# Side-chain changes in a minibinder against an ArsR family regulator

The target was a bacterial ArsR family transcriptional regulator.

Target sequence: MVDAEGHPSRDEMELAAILNALSDPLRYRIVQEFAELPDGTERTCLSFELGVSKSTLSHHFRILRESGLVQQINRGNSRKAHLRREDLEARFPGLLDLIGQNPPPRRDPADDADA

Starting binder sequence: SARARAIAKSLLKMAEFLGPQMVIDFAESLRGEFDDPAVYRQVMRDLRRLNREYVRRERRRLGLN

Here is the predicted structure of the unmutated complex.
Amino acid sequence: MVDAEGHPSRDEMELAAILNALSDPLRYRIVQEFAELPDGTERTCLSFELGVSKSTLSHHFRILRESGLVQQINRGNSRKAHLRREDLEARFPGLLDLIGQNPPPRRDPADDADA
Amino acid sequence: SARARAIAKSLLKMAEFLGPQMVIDFAESLRGEFDDPAVYRQVMRDLRRLNREYVRRERRRLGLN
């Protein structure tokens, strides 16, 4: 059952919605950064350096939340998010590993070696 | 089906900003999630075409042709 903020339960997570959420370079980068953080790490949406307006960030996080990729939580004076890693691993094993290995719009590892 | 087509559309969009080979690897790992094998075969053809174009552009950018 989807909660009042639009978080699907584990069983309601749909692959099509998750891939749609990941089909944007900013949202892909957000998820990738979460995947590289320790499990359960919470961040505000403003802590990502995305170079877009606050309303655009809010839009992107709504899509991430409604897909099931992130959980948003009220923490008193701030709204924080974390990756729903346990749910994603249970429903789509290996998905986060692929995301974590190939950061988007980055040059491949050979390009990094040239730097 | 509409679900399979939505998945395929998202994969093609991801190929616009990721290396197309990585998206091919994604799509192969998700083969079991496609409920329409014709849609899966078509998206794989499209992704492989995009990968050939990407490789050709990278070789040109690097001066290899």
């Amino acid at each position: 059952m989807v909660d009042a903020e639009g978080h699907p339960s584990r069983d309601e997570m749909e692959l099509a919605a998750i891939l749609n959420a990941l089909s944007d370079p900013l949202r892909y980068r957000i998820v990738q950064e979460f995947a590289e953080l320790p499990d359960g790490t919470e961040r505000t949406c403003l802590s990502f350096e995305l170079g877009v307006s606050k309303s655009t960030l809010s839009h992107h996080f709504r899509i991430l939340r409604e897909s099931g990729l992130v959980q948003q939580i009220n923490r008193g004076n701030s709204r924080k998010a974390h990756l729903r890693r346990e749910d994603l691993e249970a429903r789509f094993p290996g998905l986060l590993d692929l995301i974590g290995q190939n950061p988007p719009p980055r040059r491949d590892p050979a390009d990094d070696a040239d730097a | 089906s509409a679900r399979a087509r939505a998945i395929a559309k998202s994969l093609l969009k991801m190929a616009e900003f990721l290396g197309p080979q990585m998206v091919i690897d994604f799509a192969e790992s998700l083969r079991g999630e496609f409920d329409d094998p014709a849609v899966y075969r078509q998206v794989m053809r499209d992704l492989r075409r995009l990968n050939r174009e990407y490789v050709r552009r990278e070789r040109r950018r690097l001066g290899l042709n």

Every structure and binding outcome described here came from prediction, and none was measured.

## I to V at position 7, L to V at position 11, S to E at position 29

If tested, this candidate would be expected to fall far behind the starting design. In the binder's first helix, I7 had rested against target L15, A16 and L19, whereas valine, one carbon shorter, kept only A16. Binder S10 also lost its hydrogen bond to the backbone of target N20, while binder positions 11 and 29 made only glancing contacts before and after. Thinner hydrophobic packing was a plausible cause, though no single change could be blamed.

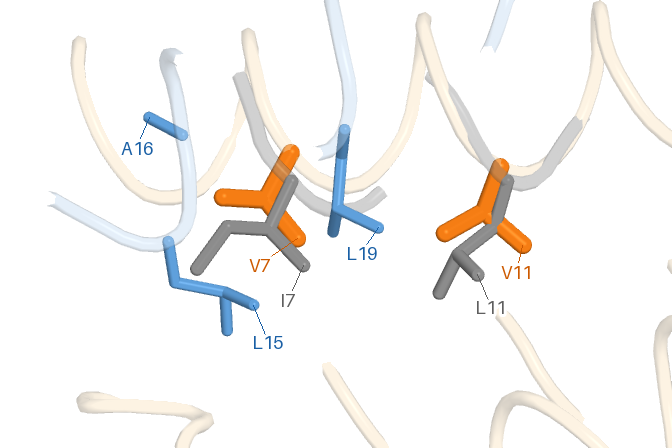
I to V at position 7 and L to V at position 11, with old side chains gray, new ones orange, and target L15, A16 and L19 blue. These views use one predicted model apiece and draw its polar contacts as dashes; the text counts only contacts that most of the models share.

## S to T at position 10, L to D at position 18, E to Q at position 33

Modeling suggested that these changes greatly loosened binding relative to the start, and the candidate could not be placed reliably. Originally, binder S10 had met target L19 and N20, loop residue L18 had met target Y28 and P104, and binder E33 had met target L15. Putting a charged aspartate against two rings may have been costly, but that change was not tried alone.

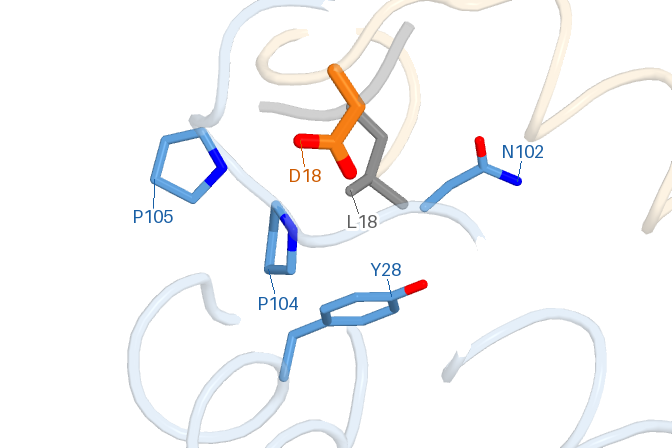
L to D at position 18, overlaid on the earlier pose beside target Y28 and P104.

## F to I at position 17

Bearing F to I at position 17, the binder was predicted to bind far less strongly than the start. At the end of the first helix, phenylalanine had spanned target S23, D24, P25 and Y28, and isoleucine lost Y28. Contacts shifted along the helix too: binder L11 and M14 replaced I7 against target L19, and binder K13 replaced S10 in hydrogen bonding to target N20. Hydrophobicity alone apparently could not substitute for the ring's reach.

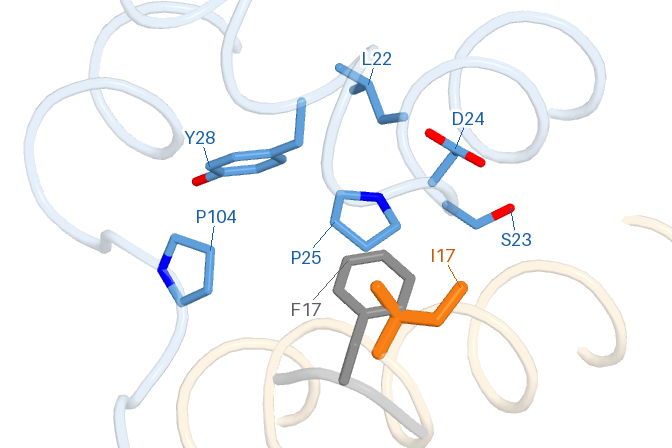
F to I at position 17, with target S23, D24, P25 and Y28.

## F to H at position 26

With F to H at position 26, predicted binding weakened sharply from the start, and no dependable pose emerged. In the binder's second helix, F26 had nestled among target L95, L98 and I99. Histidine is also aromatic, but its ring nitrogens favor hydrogen-bond partners, which this greasy patch probably could not supply.

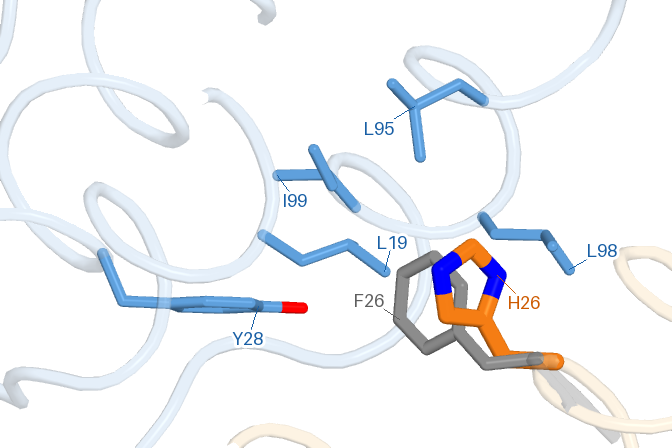
F to H at position 26, overlaid on the earlier pose near target L95, L98 and I99.

## R to H at position 3

In a test, R to H at position 3 would be expected to come out level with the start. Near the beginning of the first helix, arginine had only grazed target E14, L15 and A16. Histidine grazed A16, and the pose shifted. This peripheral position seemed to contribute little, and the change was not kept.

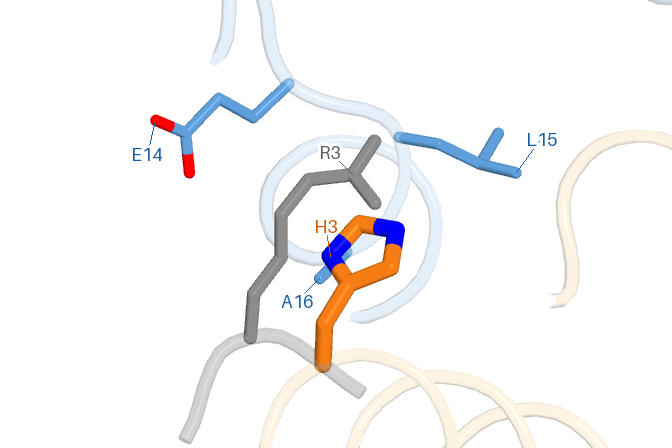
R to H at position 3, with target E14, L15 and A16.

## F to E at position 17, L to R at position 30, E to D at position 33

The prediction pointed to much looser binding than the start, with no trustworthy placement. Binder F17 had covered target S23, D24, P25 and Y28, while binder L30 had lain against target L15 and L19, sharing L15 with binder E33. Two hydrophobic contact residues became charged at once, and the cost of stripping water from charges probably contributed.

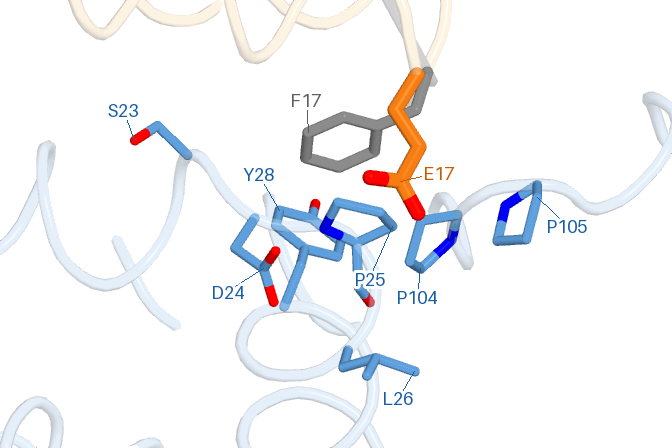
F to E at position 17, overlaid on the earlier pose near target D24, P25 and Y28.

## I to T at position 7, F to L at position 17, L to V at position 18

Carrying these changes, the binder was expected to hold the target far more weakly than the start, and its pose was uncertain. All three side chains shrank: one that had faced target L15, A16 and L19, and two that had shared target Y28. Packing may therefore have suffered at both ends of the first helix.

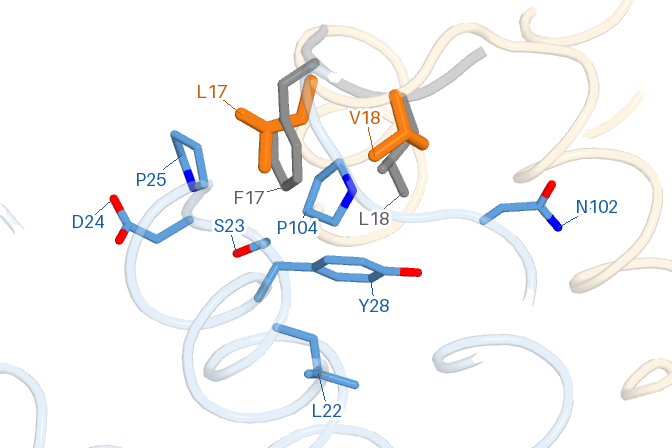
F to L at position 17 and L to V at position 18, overlaid on the earlier pose near target P25, Y28 and P104.

## S to Y at position 10

With S to Y at position 10, computed binding weakened relative to the start. Serine had touched target L19 and hydrogen bonded to the backbone of target N20. Tyrosine spread over target L19, N20 and S23 without that bond, and binder I7 lost target L15. The larger residue may have propped the first helix away, so touching more of the target need not mean fitting it better.

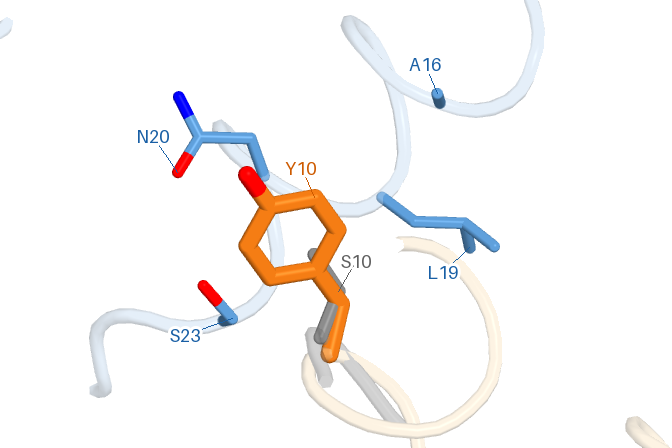
S to Y at position 10, with target L19, N20 and S23.

## G to P at position 19

If tested, G to P at position 19 would be expected to come out ahead of the start. Glycine, in the loop between the binder's first two helices, had made no lasting contact, whereas proline settled against target P105. Proline also restricts the backbone, so a stiffer loop may have helped alongside the new contact. This candidate became the best design so far.

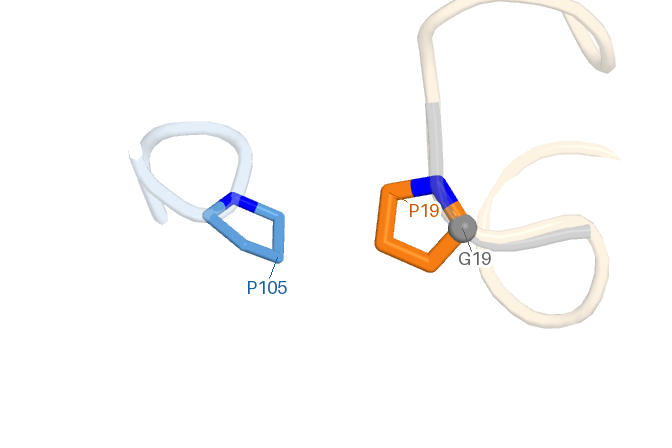
G to P at position 19, with target P105.

## M to V at position 22

The modeled complex suggested that M to V at position 22 left binding about equal to the best design so far. In the second helix, methionine had skimmed target Y28, L98 and N102, while valine sat more firmly on N102. Nearby, binder F26 gained target Y28 and I99 but lost target L19. These shifts seemed to balance, and methionine stayed.

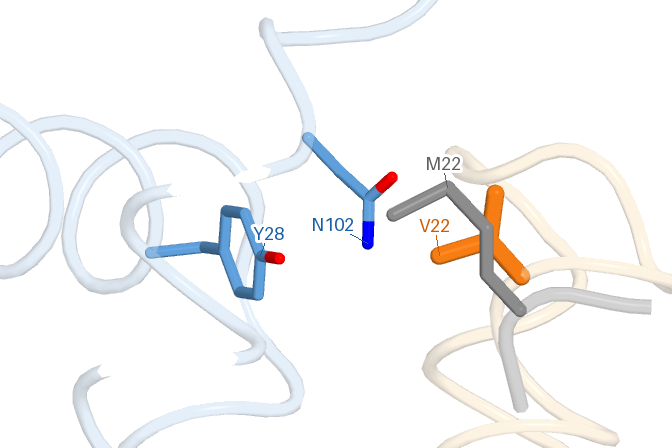
M to V at position 22, with target Y28 and N102.

## K to N at position 13

Bearing K to N at position 13, the binder had essentially unchanged predicted affinity. Lysine had leaned from the first helix onto target S23, which the shorter asparagine only brushed. That contact appeared to matter little, and the change was set aside.

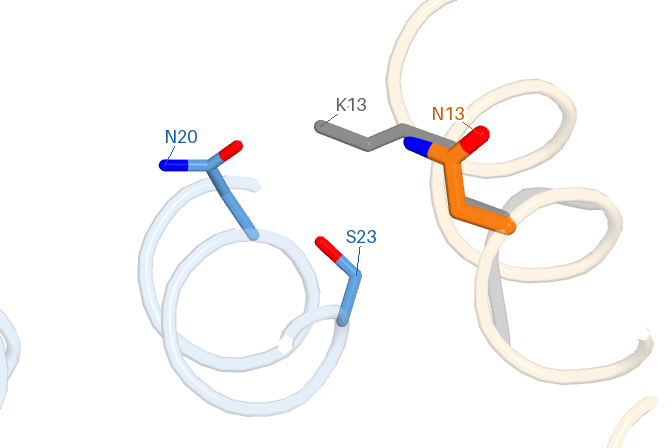
K to N at position 13, with target N20 and S23.

## S to L at position 29

With S to L at position 29, predicted binding improved on the best design so far. Serine had lacked a consistent partner, but leucine reached from the second helix to target G94, L95 and L98. Binder L11 and D25 gained target L19 and L98, respectively, and binder F26 traded target L19 for Y28. Covering more of this hydrophobic patch probably explained the gain, and the leucine was carried forward with binder P19.

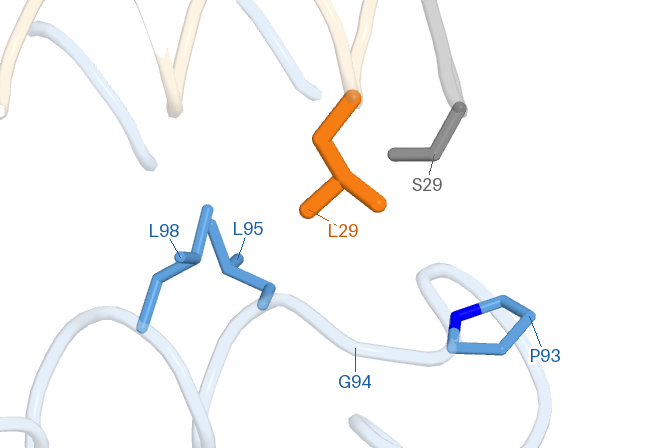
S to L at position 29, with target G94, L95 and L98.

## I to M at position 7, M to V at position 22, F to M at position 26

Put to a test, this candidate would be expected to beat the best design so far. Binder M7 kept isoleucine's partners, target L15, A16 and L19, and binder position 22 moved from target P103 to N102. Binder M26 retained target L95 but gave up Y28, L98 and I99, while binder M14 exchanged target Y28 for L19 and L22.

The contacts did not readily explain the gain, although flexible methionines may have let the helices settle more comfortably. All three changes were carried forward, with none credited individually.

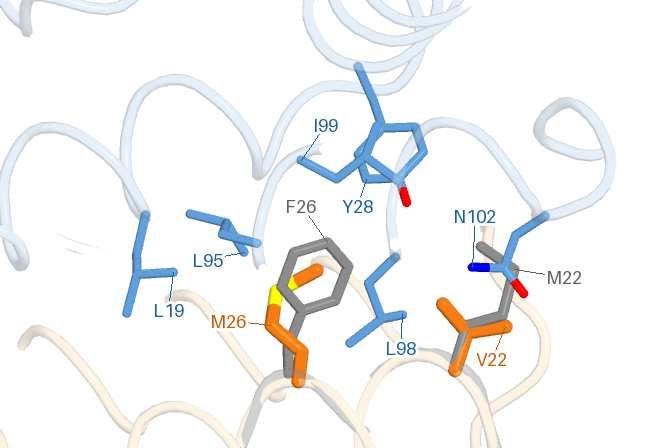
F to M at position 26 and M to V at position 22, with the old binder overlaid on the new pose near target L95, L98, I99 and N102.

## M to F at position 7, L to W at position 18, D to Y at position 25

Modeling indicated far looser binding than the best design so far, with no reliable arrangement of the complex. Binder M7 had fitted against target L15, A16 and L19, binder L18 against target Y28 and P105, and binder D25 against target L98. Three bulky aromatic replacements may have crowded surfaces that were already in contact.

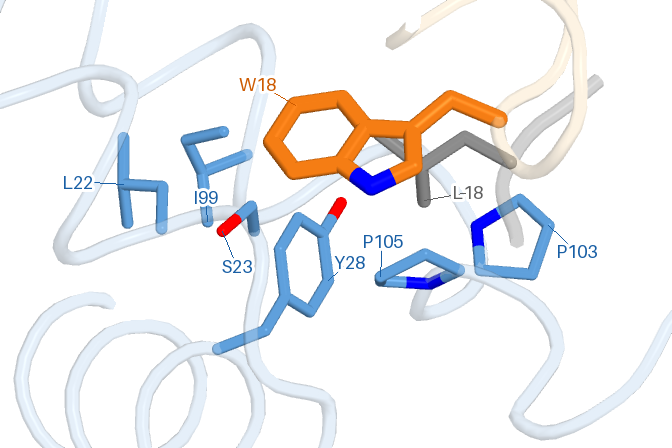
L to W at position 18, with target Y28, I99 and P105.

## K to H at position 13, M to Y at position 14, P to I at position 19

Bearing these changes, the binder was predicted to bind much less strongly than the best design so far, and its placement was unresolved. Binder M14 had lain across target L19, L22 and S23, with binder K13 on target S23 and binder P19 just reaching target P103. A rigid tyrosine may not have fitted methionine's space, and losing proline may have relaxed the loop, but the effects could not be separated.

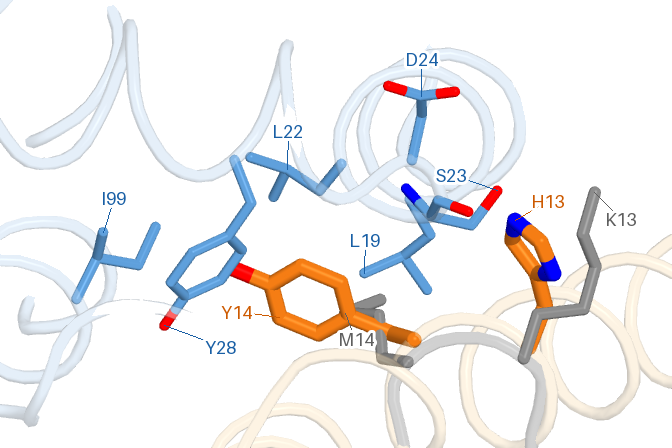
M to Y at position 14 and K to H at position 13, overlaid on the earlier pose near target L19, L22 and S23.

## D to I at position 25

With D to I at position 25, computed binding held steady. Both side chains reached from the second helix to target L98. A hydrophobic partner for leucine brought no clear benefit, perhaps because this position remained partly exposed to water. Aspartate was retained.

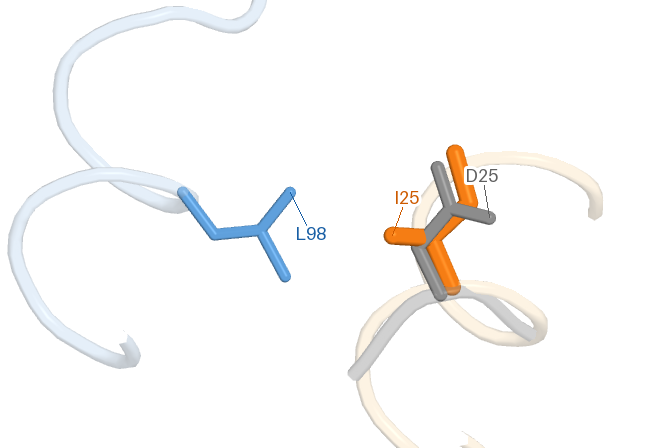
D to I at position 25, with target L98.

## K to Q at position 13

If tested, K to Q at position 13 would be expected to match the best design so far. Glutamine preserved lysine's contact with target S23 and added a hydrogen bond to it. Such a bond often merely replaces one to water, which may explain why glutamine, like asparagine earlier, made little difference. Lysine stayed.

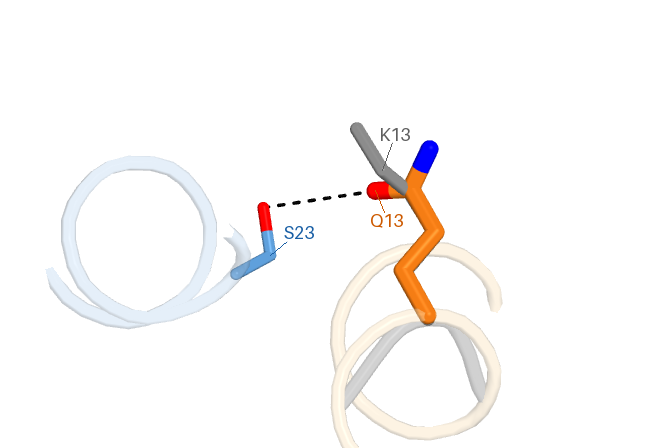
K to Q at position 13, with target S23.

## F to Q at position 17, D to H at position 25, Y to G at position 54

The modeled complex suggested that these changes loosened binding relative to the best design so far. Binder Q17 kept target P25 and a backbone-to-backbone hydrogen bond with target R106, but lost target S23, D24, Y28 and P105. Binder H25 still met target L98, while glycine in the third helix gave up tyrosine's contact with target R106. Either missing ring could have contributed, as could glycine's tendency to destabilize helices.

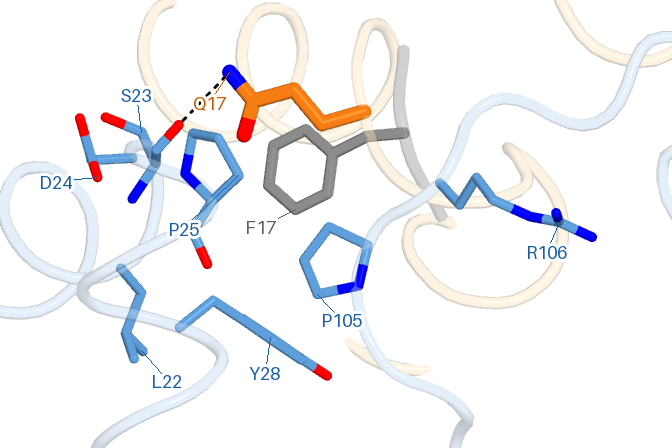
F to Q at position 17, with target P25, Y28, P105 and R106.

## S to H at position 10, F to L at position 17, Y to Q at position 54

Carrying these changes, the binder was predicted to bind far more weakly than the best design so far. Binder L17 held target S23, D24 and P25 but lost Y28, P105 and the backbone bond to R106. Binder Q54 also let go of target R106, while binder H10 added target A16 and N20 to serine's contact with L19. The result echoed the earlier single changes that enlarged position 10 or removed the ring at position 17, and none of the three was kept.

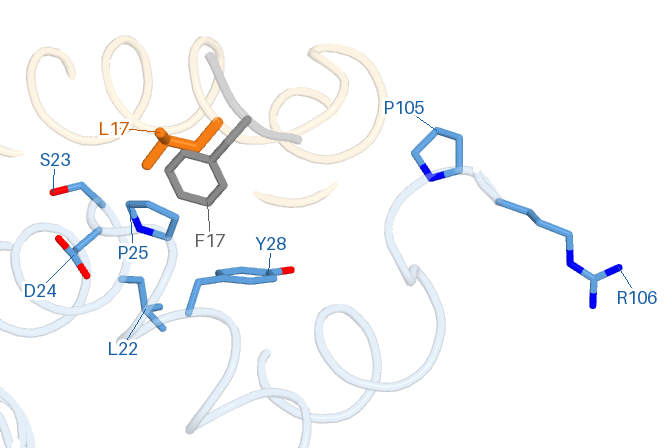
F to L at position 17, with target P25, Y28, P105 and R106.

## The best design overall

The highest-ranked design combined I to M at position 7, G to P at position 19, M to V at position 22, F to M at position 26 and S to L at position 29. It was predicted to bind far better than the start, and its interface was modeled with confidence.

Final binder sequence: SARARAMAKSLLKMAEFLPPQVVIDMAELLRGEFDDPAVYRQVMRDLRRLNREYVRRERRRLGLN

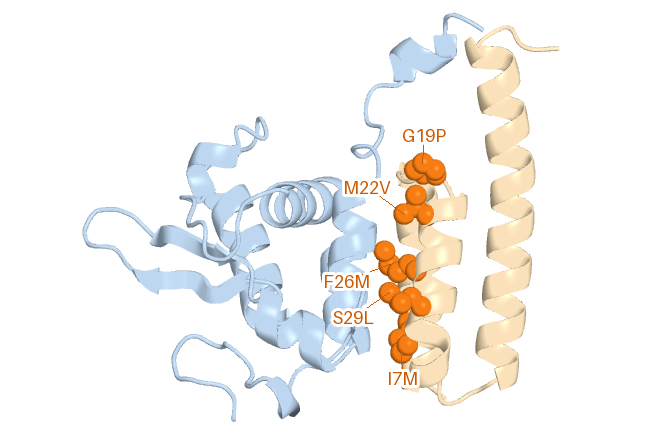
The whole final complex, with the target pale blue, the binder pale orange and side chains that differ from the start as orange spheres.

## What this target wants from a binder

The predictions favored hydrophobic coverage without excess bulk. On the binder's first helix, M7, L11 and M14 gathered around target L19, with a small serine preferred at position 10. Binder F17 and L18 covered target Y28 and P105, and every candidate that replaced F17 fared worse. In the adjoining loop, proline was favored over glycine at position 19.

On the second helix, the predictions favored leucine at position 29 against target G94 and L95, accompanied by binder M26 on target L95 and binder L30 on target L15 and F92. Binder positions 3, 13, 22 and 25 tolerated the single changes tried.

The clearest things to avoid were a polar ring at binder position 26, a bulky residue at position 10 and loss of the ring at position 17. Less certainly, because those changes came in groups, the predictions disfavored shortening position 7, placing charges at positions 17, 18 or 30, and crowding positions 7, 14 or 18 with large aromatic side chains.